Designing a minibinder for Enterococcus FliS

The target, flagellar protein FliS: MNYSVYQNNYLANEVMQASPKRLIELLLEGCIKNLKQAALAIDREDVNLAHNKLVRAQDIISELRYSINEEVGGEVAQQFIQLYEYINNQLLLANLKKDKVVVEKIEGMVEELLATWKQLEV

The starting binder, 84 residues long: MKELYEKLDNAKSDDELVEALIELAKEGQKKLKAASAKDKKAREAYKRAIRVYIMIAEEFGTDDQLERVREVAKEFEELEKELQ

Folding the sequences together gives this model.
């Protein structure tokens, strides 16, 4: 898969000259950081910190979800949209239950996505 | 603007990365303010790009940089309201 899925949402990058690939990588890295911090917060029973980190992770995933151009990406774009919506739904449930197992599972999924994304060359 | 793009792609540390993102967010706001009200696609694209620059800078900035990021975020928020 290539960067065409994200291109229309980053038309300003053409004018501002910022690479969409790098921005997506950085968002995924930020999401992973927050999920790791949330899992640690759950272990320490720091409910407010866990909440704040999980909400932040969801905000990052939402940015990725709404950056997808559904008109250009077709079935592949729909698969990414479904994945991001699944991730956010699971994080919502994990936050309500403070379920570290779900948080760590989702972190692993985001890490795999980042690893795949880094292998793409532009 | 090409220099800012290259600065972002060539950043070797979080400090350099966040400095480039702060500059991109500031320049993006200038472009957004200059963009024609009739070009809604361009305005939305600039708004999204600026939001992404700020969001990433918030994740990786040092304490000193985060103060500047908050200022840029406040300026962007005010600009969004003005363009409504």
């Amino acid at each position: 898969m290539n960067y065409s899925v994200y291109q229309n949402n980053y038309l300003a990058n053409e004018v501002m000259q910022a690479s969409p690939k790098r921005l997506i990588e950085l968002l995924l890295e930020g999401c992973i950081k927050n999920l790791k911090q949330a899992a640690l917060a759950i272990d320490r029973e720091d409910v407010n910190l866990a909440h704040n980190k999980l909400v932040r992770a969801q905000d990052i995933i939402s940015e990725l979800r709404y950056s997808i151009n559904e008109e250009v990406g077709g079935e592949v774009a729909q698969q990414f949209i479904q994945l991001y919506e699944y991730i956010n739904n699971q994080l919502l449930l994990a936050n309500l239950k403070k379920d570290k197992v779900v948080v760590e599972k989702i972190e692993g999924m985001v890490e795999e996505l980042l690893a795949t994304w880094k292998q793409l060359e532009v | 603007m090409k220099e800012l793009y290259e600065k972002l792609d060539n950043a070797k540390s979080d400090d350099e990365l966040v400095e480039a993102l702060i500059e991109l967010a500031k320049e993006g706001q200038k472009k957004l303010k200059a963009a024609s009200a009739k070009d809604k696609k361009a305005r939305e694209a600039y708004k999204r790009a600026i939001r992404v620059y700020i969001m990433i800078a918030e994740e990786f900035g040092t304490d000193d940089q985060l103060e500047r990021v908050r200022e840029v975020a406040k300026e962007f928020e005010e600009l969004e309201k003005e363009l409504q």

The site comprises target loop residues V15 to S19 and a helical surface where L23, L26, L27 and I60 lie among the charged E29, K33, R56 and E63. The binder meets it mainly through helix 3. Every structure here, and every verdict on whether binding rises, falls or holds, comes from computation rather than measurement. Edits and residues belong to the binder unless marked as the target's, and the starting design is the first running best.

1. Problem: Y5 touches target Q17 and A18, D9 grazes target S19 and R22, E58 pairs with target R56, and F60 rests on target L26. Would a Y5F, D9Y, E58R, F60K variant lose grip? Solution: Yes, its predicted grip loosens greatly. F5 and Y9 add loop contacts and K60 pairs with target E29, but R58 now faces target R56. Repulsion there may outweigh the gains.

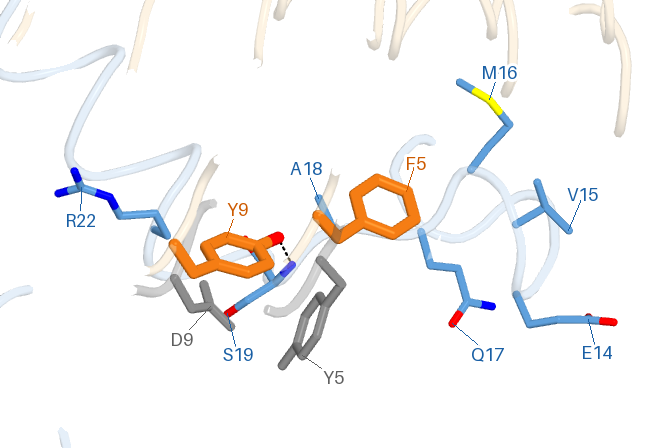
Y5F and D9Y beside target V15 to S19 and R22, with old side chains gray, new ones orange and target residues blue. Here and below, any dashes link polar atoms that lie close in one sampled model; the text counts only contacts that most of the models share.

2. Problem: In helix 3, Y46 touches target V15 and M16, while I56 covers target L23, L26 and L27. Could Y46H with I56V boost binding? Solution: No, predicted binding stays about level, and neither edit is kept. H46 leaves the loop and the shorter V56 misses target L23. A new hydrogen bond from D9 to target S19 may compensate.

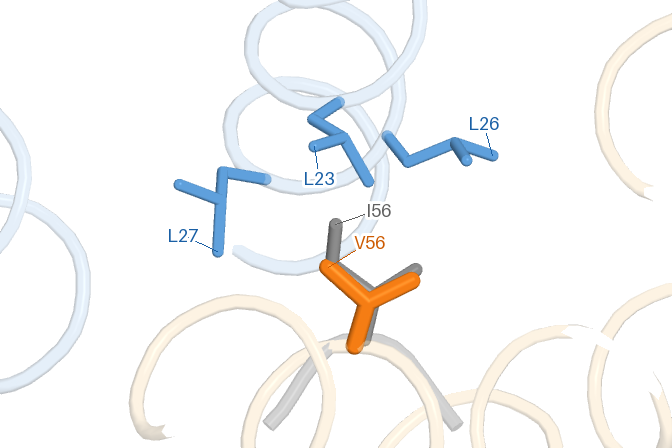
I56V beside target L23, L26 and L27.

3. Problem: A45 grazes target N9, and M55 lies against target L27, I60 and E63. How do A45M and M55D change affinity? Solution: They are predicted to lower it sharply, and no reliable bound arrangement emerges. Placing an acid between hydrophobic side chains and target E63 is a plausible cause.

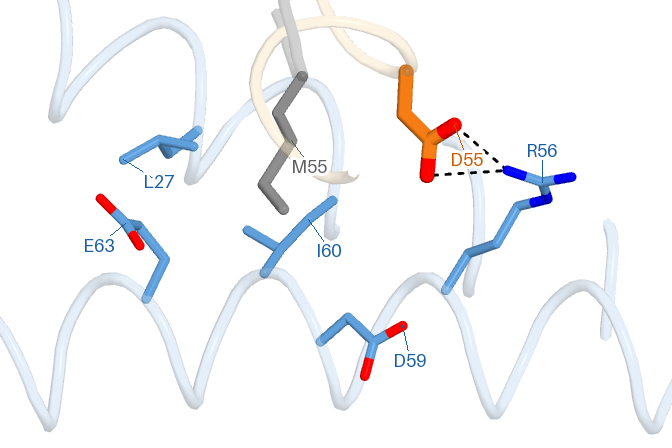
M55D with target L27, R56, D59, I60 and E63.

4. Problem: Y5 touches the target loop, L8 grazes target A18 and L23, I56 covers the target leucines, and E59 bonds to target K33, N34 and R56. Is a Y5W, L8M, I56R, E59V variant expected to keep, gain or lose binding? Solution: It is expected to lose a great deal. The binder shifts, and its R56 abandons target L23 and L27, pairing with target E29 but nearing the positive target K33. V59 cannot form salt bridges. Both edits seem to mismatch their surroundings.

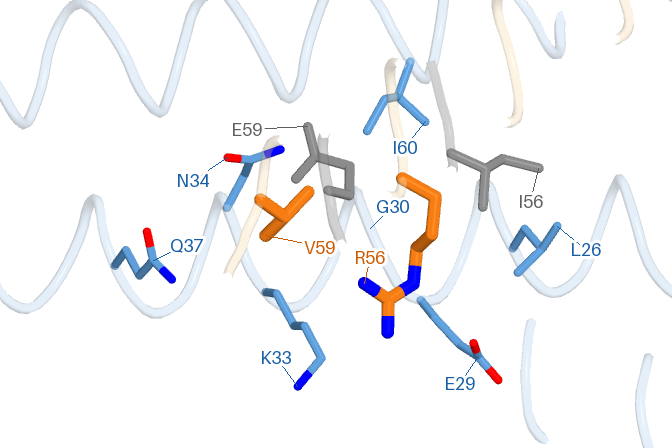
E59V and I56R near target L26, E29, K33 and N34.

5. Problem: D9 and A45 hardly reach the target, M55 touches target L27, I60 and E63, and E58 pairs with target R56. Would D9I, A45T, M55R and E58D loosen the grip? Solution: Yes, the predicted loss is large. D58 keeps the salt bridge, but R55 touches only target D59 and I60. Losing methionine's hydrophobic fit may be responsible.

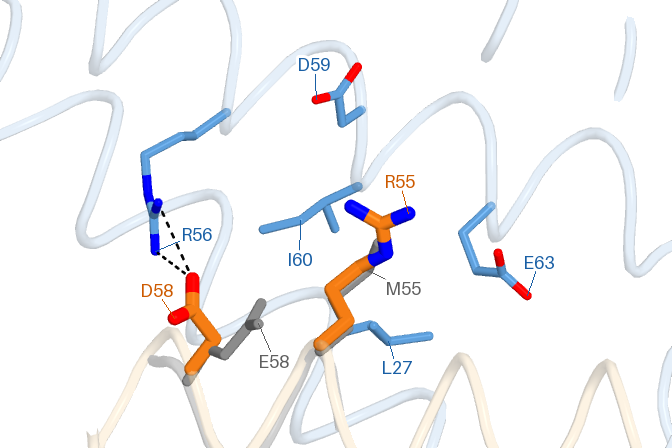
M55R and E58D with target L27, R56, D59, I60 and E63.

6. Problem: K2 has no steady contact, A45 and R51 graze target N9 and E63 respectively, and E59 pairs with target K33 and R56. Could K2E, A45G, R51Q and E59R boost binding? Solution: No, they are predicted to reduce it greatly, leaving no trustworthy model of the complex. R59 would put positive charge between two positive partners, and G45 may destabilize helix 3.

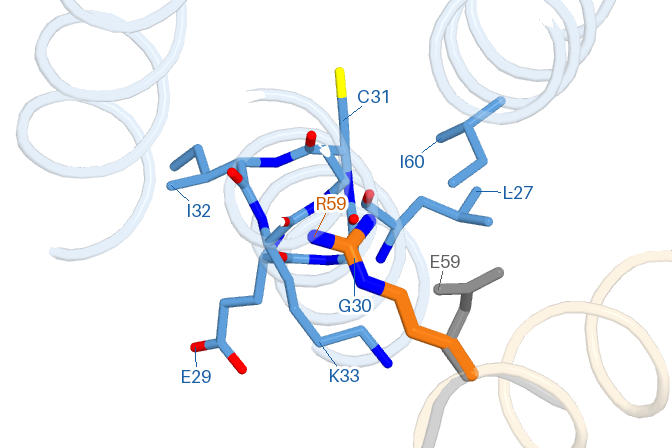
E59R, overlaid on the earlier design's pose, near target G30, K33, N34 and I60.

7. Problem: Y5 touches target Q17 and A18, E59 bonds to target K33, N34 and R56, and A49 and V72 have no steady contacts. How do Y5F, A49Q, E59D and V72L change affinity? Solution: They raise the computed affinity, and this variant becomes the running best. Q49 reaches target M16. D59 gives up the salt bridge to target K33 but keeps the other bonds, and as the binder shifts, D59 and F60 both meet target G30. The shorter acid may allow closer seating, though no edit is isolated.

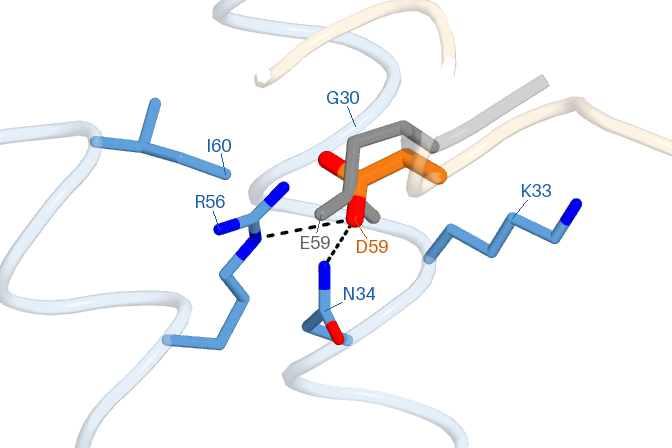
E59D with target G30, K33, N34, R56 and I60.

8. Problem: V52 and I56 cover the target leucines, M55 touches target I60 and its neighbors, and D59 sits at target G30. Should a V52I, M55N, I56V, D59E variant keep, gain or lose binding? Solution: It is predicted to lose heavily. E59 regains the bridge to target K33, but N55 trades its packing for a hydrogen bond to target R56, V56 misses target L23, and F60 loses its contacts. The polar gains apparently cannot replace that packing.

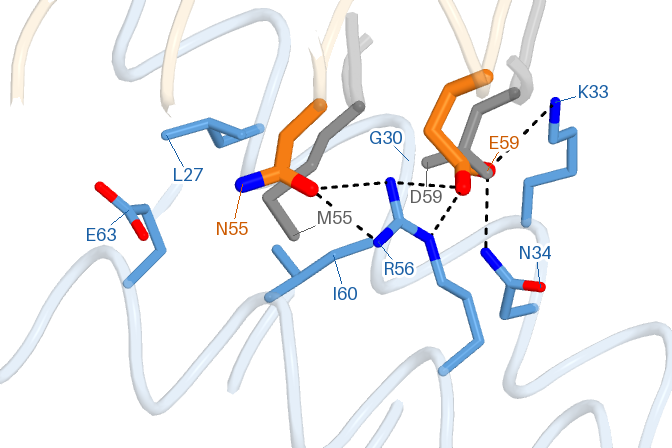
D59E and M55N near target L27, K33, N34, R56 and I60.

9. Problem: F5 touches target Q17 and A18, Y53 target L23, M55 target I60 and E63, and E58 target R56. Would F5Y, Y53F, M55S and E58S loosen the grip? Solution: Yes, the modelled grip is far weaker. F53 retains its contact and Y5 moves to target P20. The serines are likelier culprits, since S55 only hydrogen-bonds to target R56 and S58 loses the salt bridge.

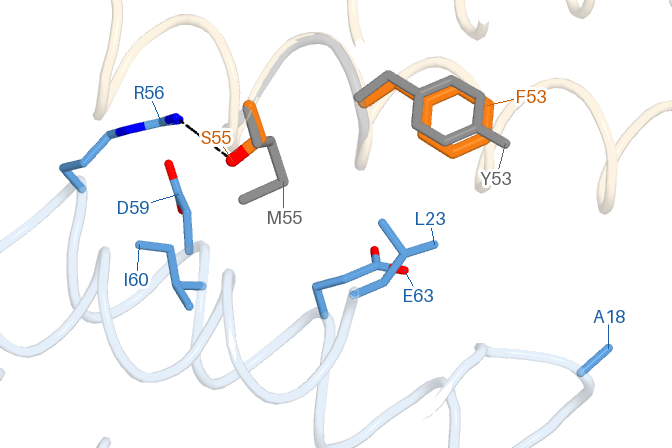
M55S and Y53F with target L23, R56, I60 and E63.

10. Problem: D59 bonds to target K33, N34 and R56, and F60 lies over target E29 and G30. Could D59E with F60L boost binding? Solution: No, the pair is predicted to reduce binding. E59 adds a salt bridge to target K33, but neither residue now touches target G30. Glycine leaves an open patch that a flat ring and a short acid may fit better.

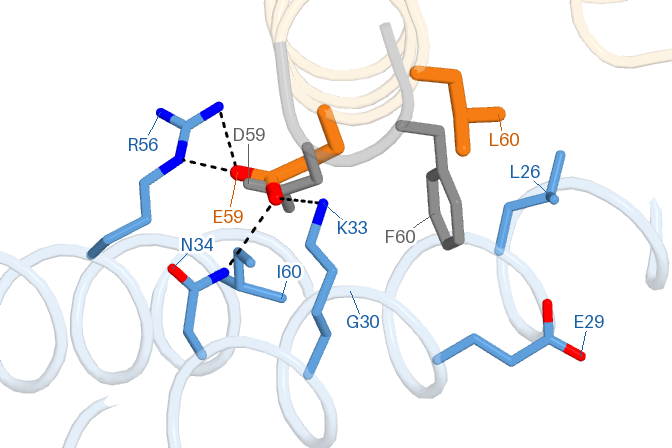
D59E and F60L near target L26, E29, G30, K33 and R56.

11. Problem: In helix 2, L17 touches target L26 and L21 grazes target L23. R48 pairs with target E63, and F60 covers target E29 and G30. How do L17Q, L21A, R48E and F60L change affinity? Solution: They lower the modelled affinity greatly. Q17 hydrogen-bonds to target R22, but E48 faces the like-charged target E63, and I56 loses target L23 and L27. Repulsion and looser packing may both contribute.

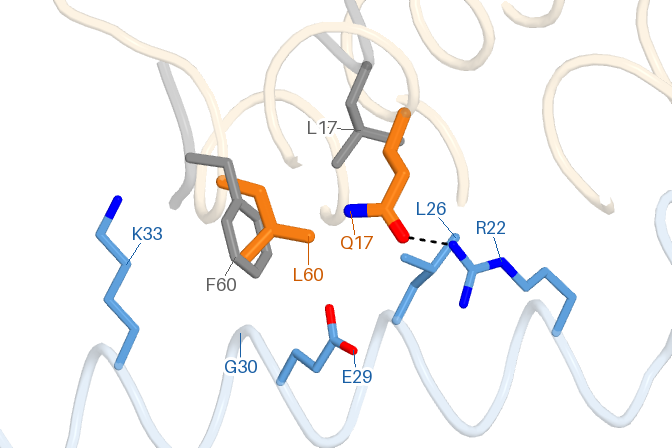
F60L and L17Q with target R22, L26, E29 and G30.

12. Problem: L17 touches target L26, R51 pairs with target E63, Y53 touches target L23, and F60 covers target E29 and G30. Will L17A, R51K, Y53R and F60W keep, gain or lose binding? Solution: A large loss is expected. The binder shifts, K51 switches to target D59, and W60 meets target E29 and K33. A17, R53 and I56 all lose leucine contacts, which probably undermines the hydrophobic center.

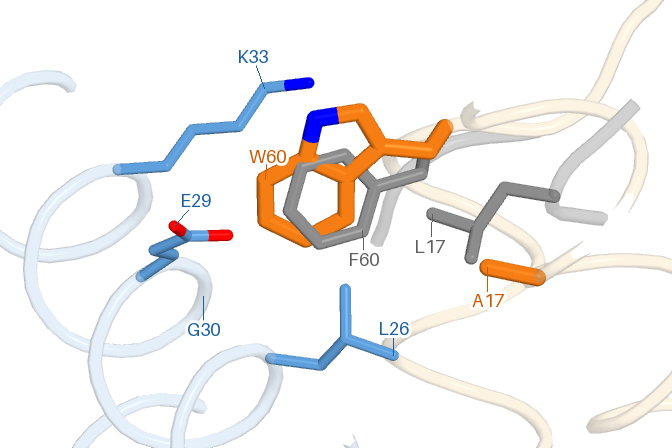
F60W and L17A with target L26, E29, G30 and K33.

13. Problem: L8 grazes target L23 and L26, and E58 pairs with target R56. Would L8E with E58A loosen the grip? Solution: Yes, the predicted grip loosens. E8 makes no steady contact, A58 cannot form the salt bridge, and the shifted binder loses I56's contact with target L23. Either edit could be responsible.

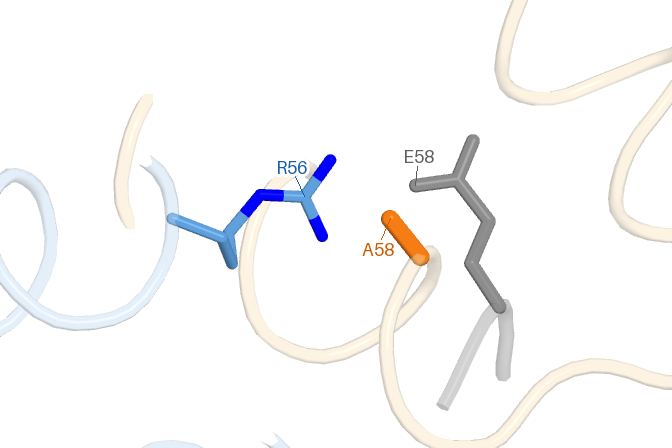
E58A beside target R56.

14. Problem: F5 touches target Q17 and A18, while R48 pairs with target E63 and touches target Y66. Could F5V with R48G boost binding? Solution: No, binding is expected to stay about level, and the running best stands. V5 keeps both loop contacts, while G48 loses the arginine's. Neither the ring nor this salt bridge appears essential.

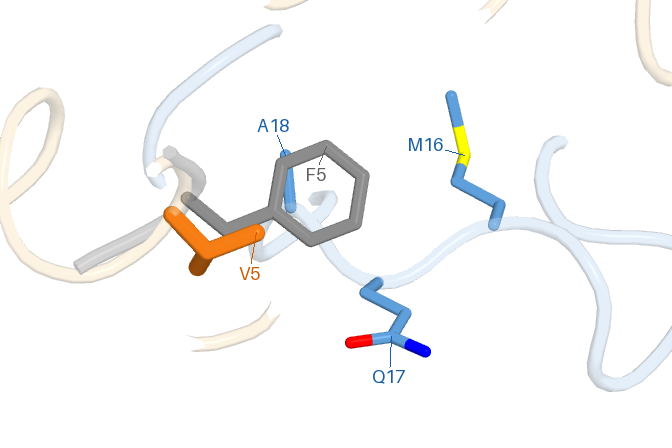
F5V beside target M16, Q17 and A18.

15. Problem: Y46 now has no steady contact, and F60 covers target E29 and G30. How do Y46F and F60E change affinity? Solution: They are predicted to lower it sharply. Neither new residue engages the target, and D59 loses its bonds to target K33 and N34. Replacing the ring with an acid near target E29 plausibly unseats this end of helix 3.

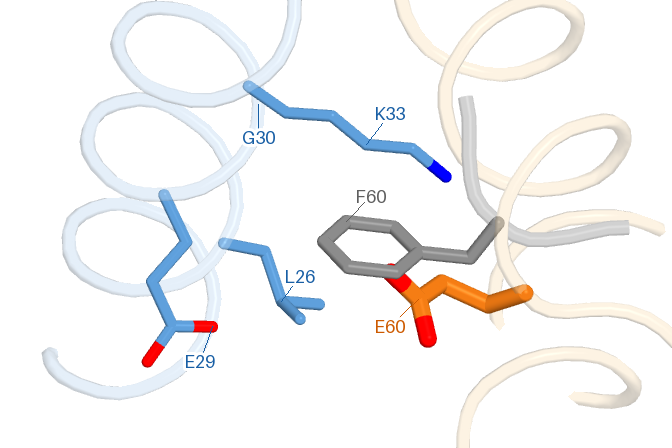
F60E with target L26, E29, G30 and K33.

16. Problem: L17 touches target L26, and E80 in helix 4 has no steady contact. Is an L17T, E80K variant expected to keep, gain or lose binding? Solution: It is expected to gain, and it becomes the running best. T17 still touches target L26 and K80 remains out of contact, so the contacts do not explain the improvement.

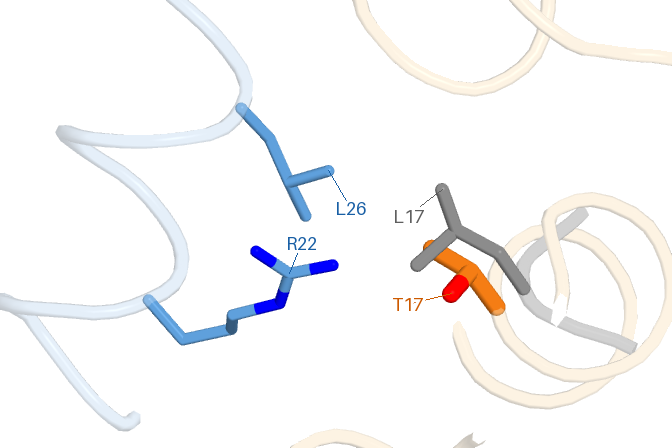
L17T beside target R22 and L26.

17. Problem: R48 now only grazes target E63 and Y66, and I56 covers target L23, L26 and L27. Would R48D with I56V loosen the grip? Solution: Yes, the predicted grip loosens. V56 again misses target L23, and D48 only brushes target E63. Since variants 2 and 14 tolerate V56 and G48, an acid near target E63 is the likelier cause.

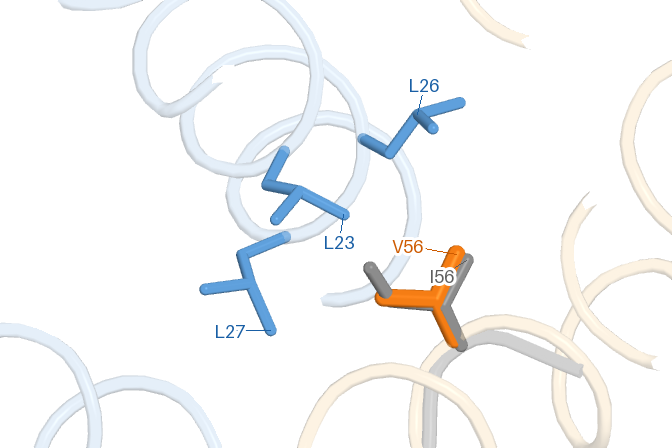
I56V with target L23, L26 and L27.

The overall best is variant 16, carrying Y5F, L17T, A49Q, E59D, V72L and E80K. Its interface is confidently modelled, and its predicted binding is far better than the starting design's.

Its sequence: MKELFEKLDNAKSDDETVEALIELAKEGQKKLKAASAKDKKAREAYKRQIRVYIMIAEDFGTDDQLERVRELAKEFEELKKELQ

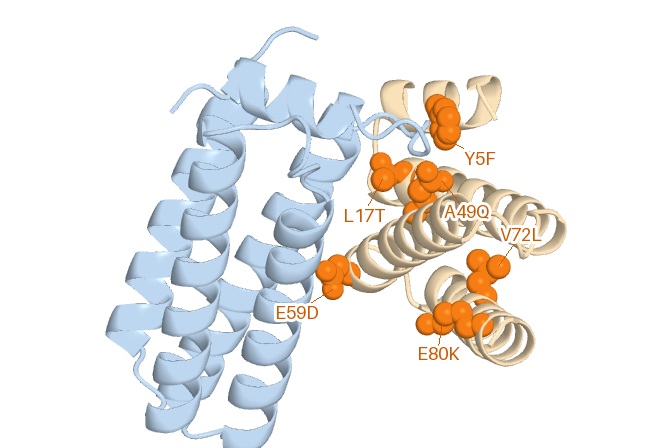
The final complex, with the target pale blue, the binder pale orange and side chains that differ from the start as orange spheres.

For this target, the predictions favor a hydrophobic center on helix 3, with V52, Y53, M55 and I56 covering target L23, L26, L27 and I60. Beside it they favor acids at 58 and 59 facing target R56, with aspartate preferred at 59, and phenylalanine at 60 over target E29 and G30. R51 pairs with target E63 and T17 touches target L26. Along the target loop, Q49 meets target M16, and position 5 accepts phenylalanine or valine.

The predictions disfavor polar or charged residues at 55, charge at 56 or 60, positive residues at 58 or 59, and acids at 48. Extra salt bridges do not appear to repay lost packing. Because every variant combines edits, these preferences remain inferences.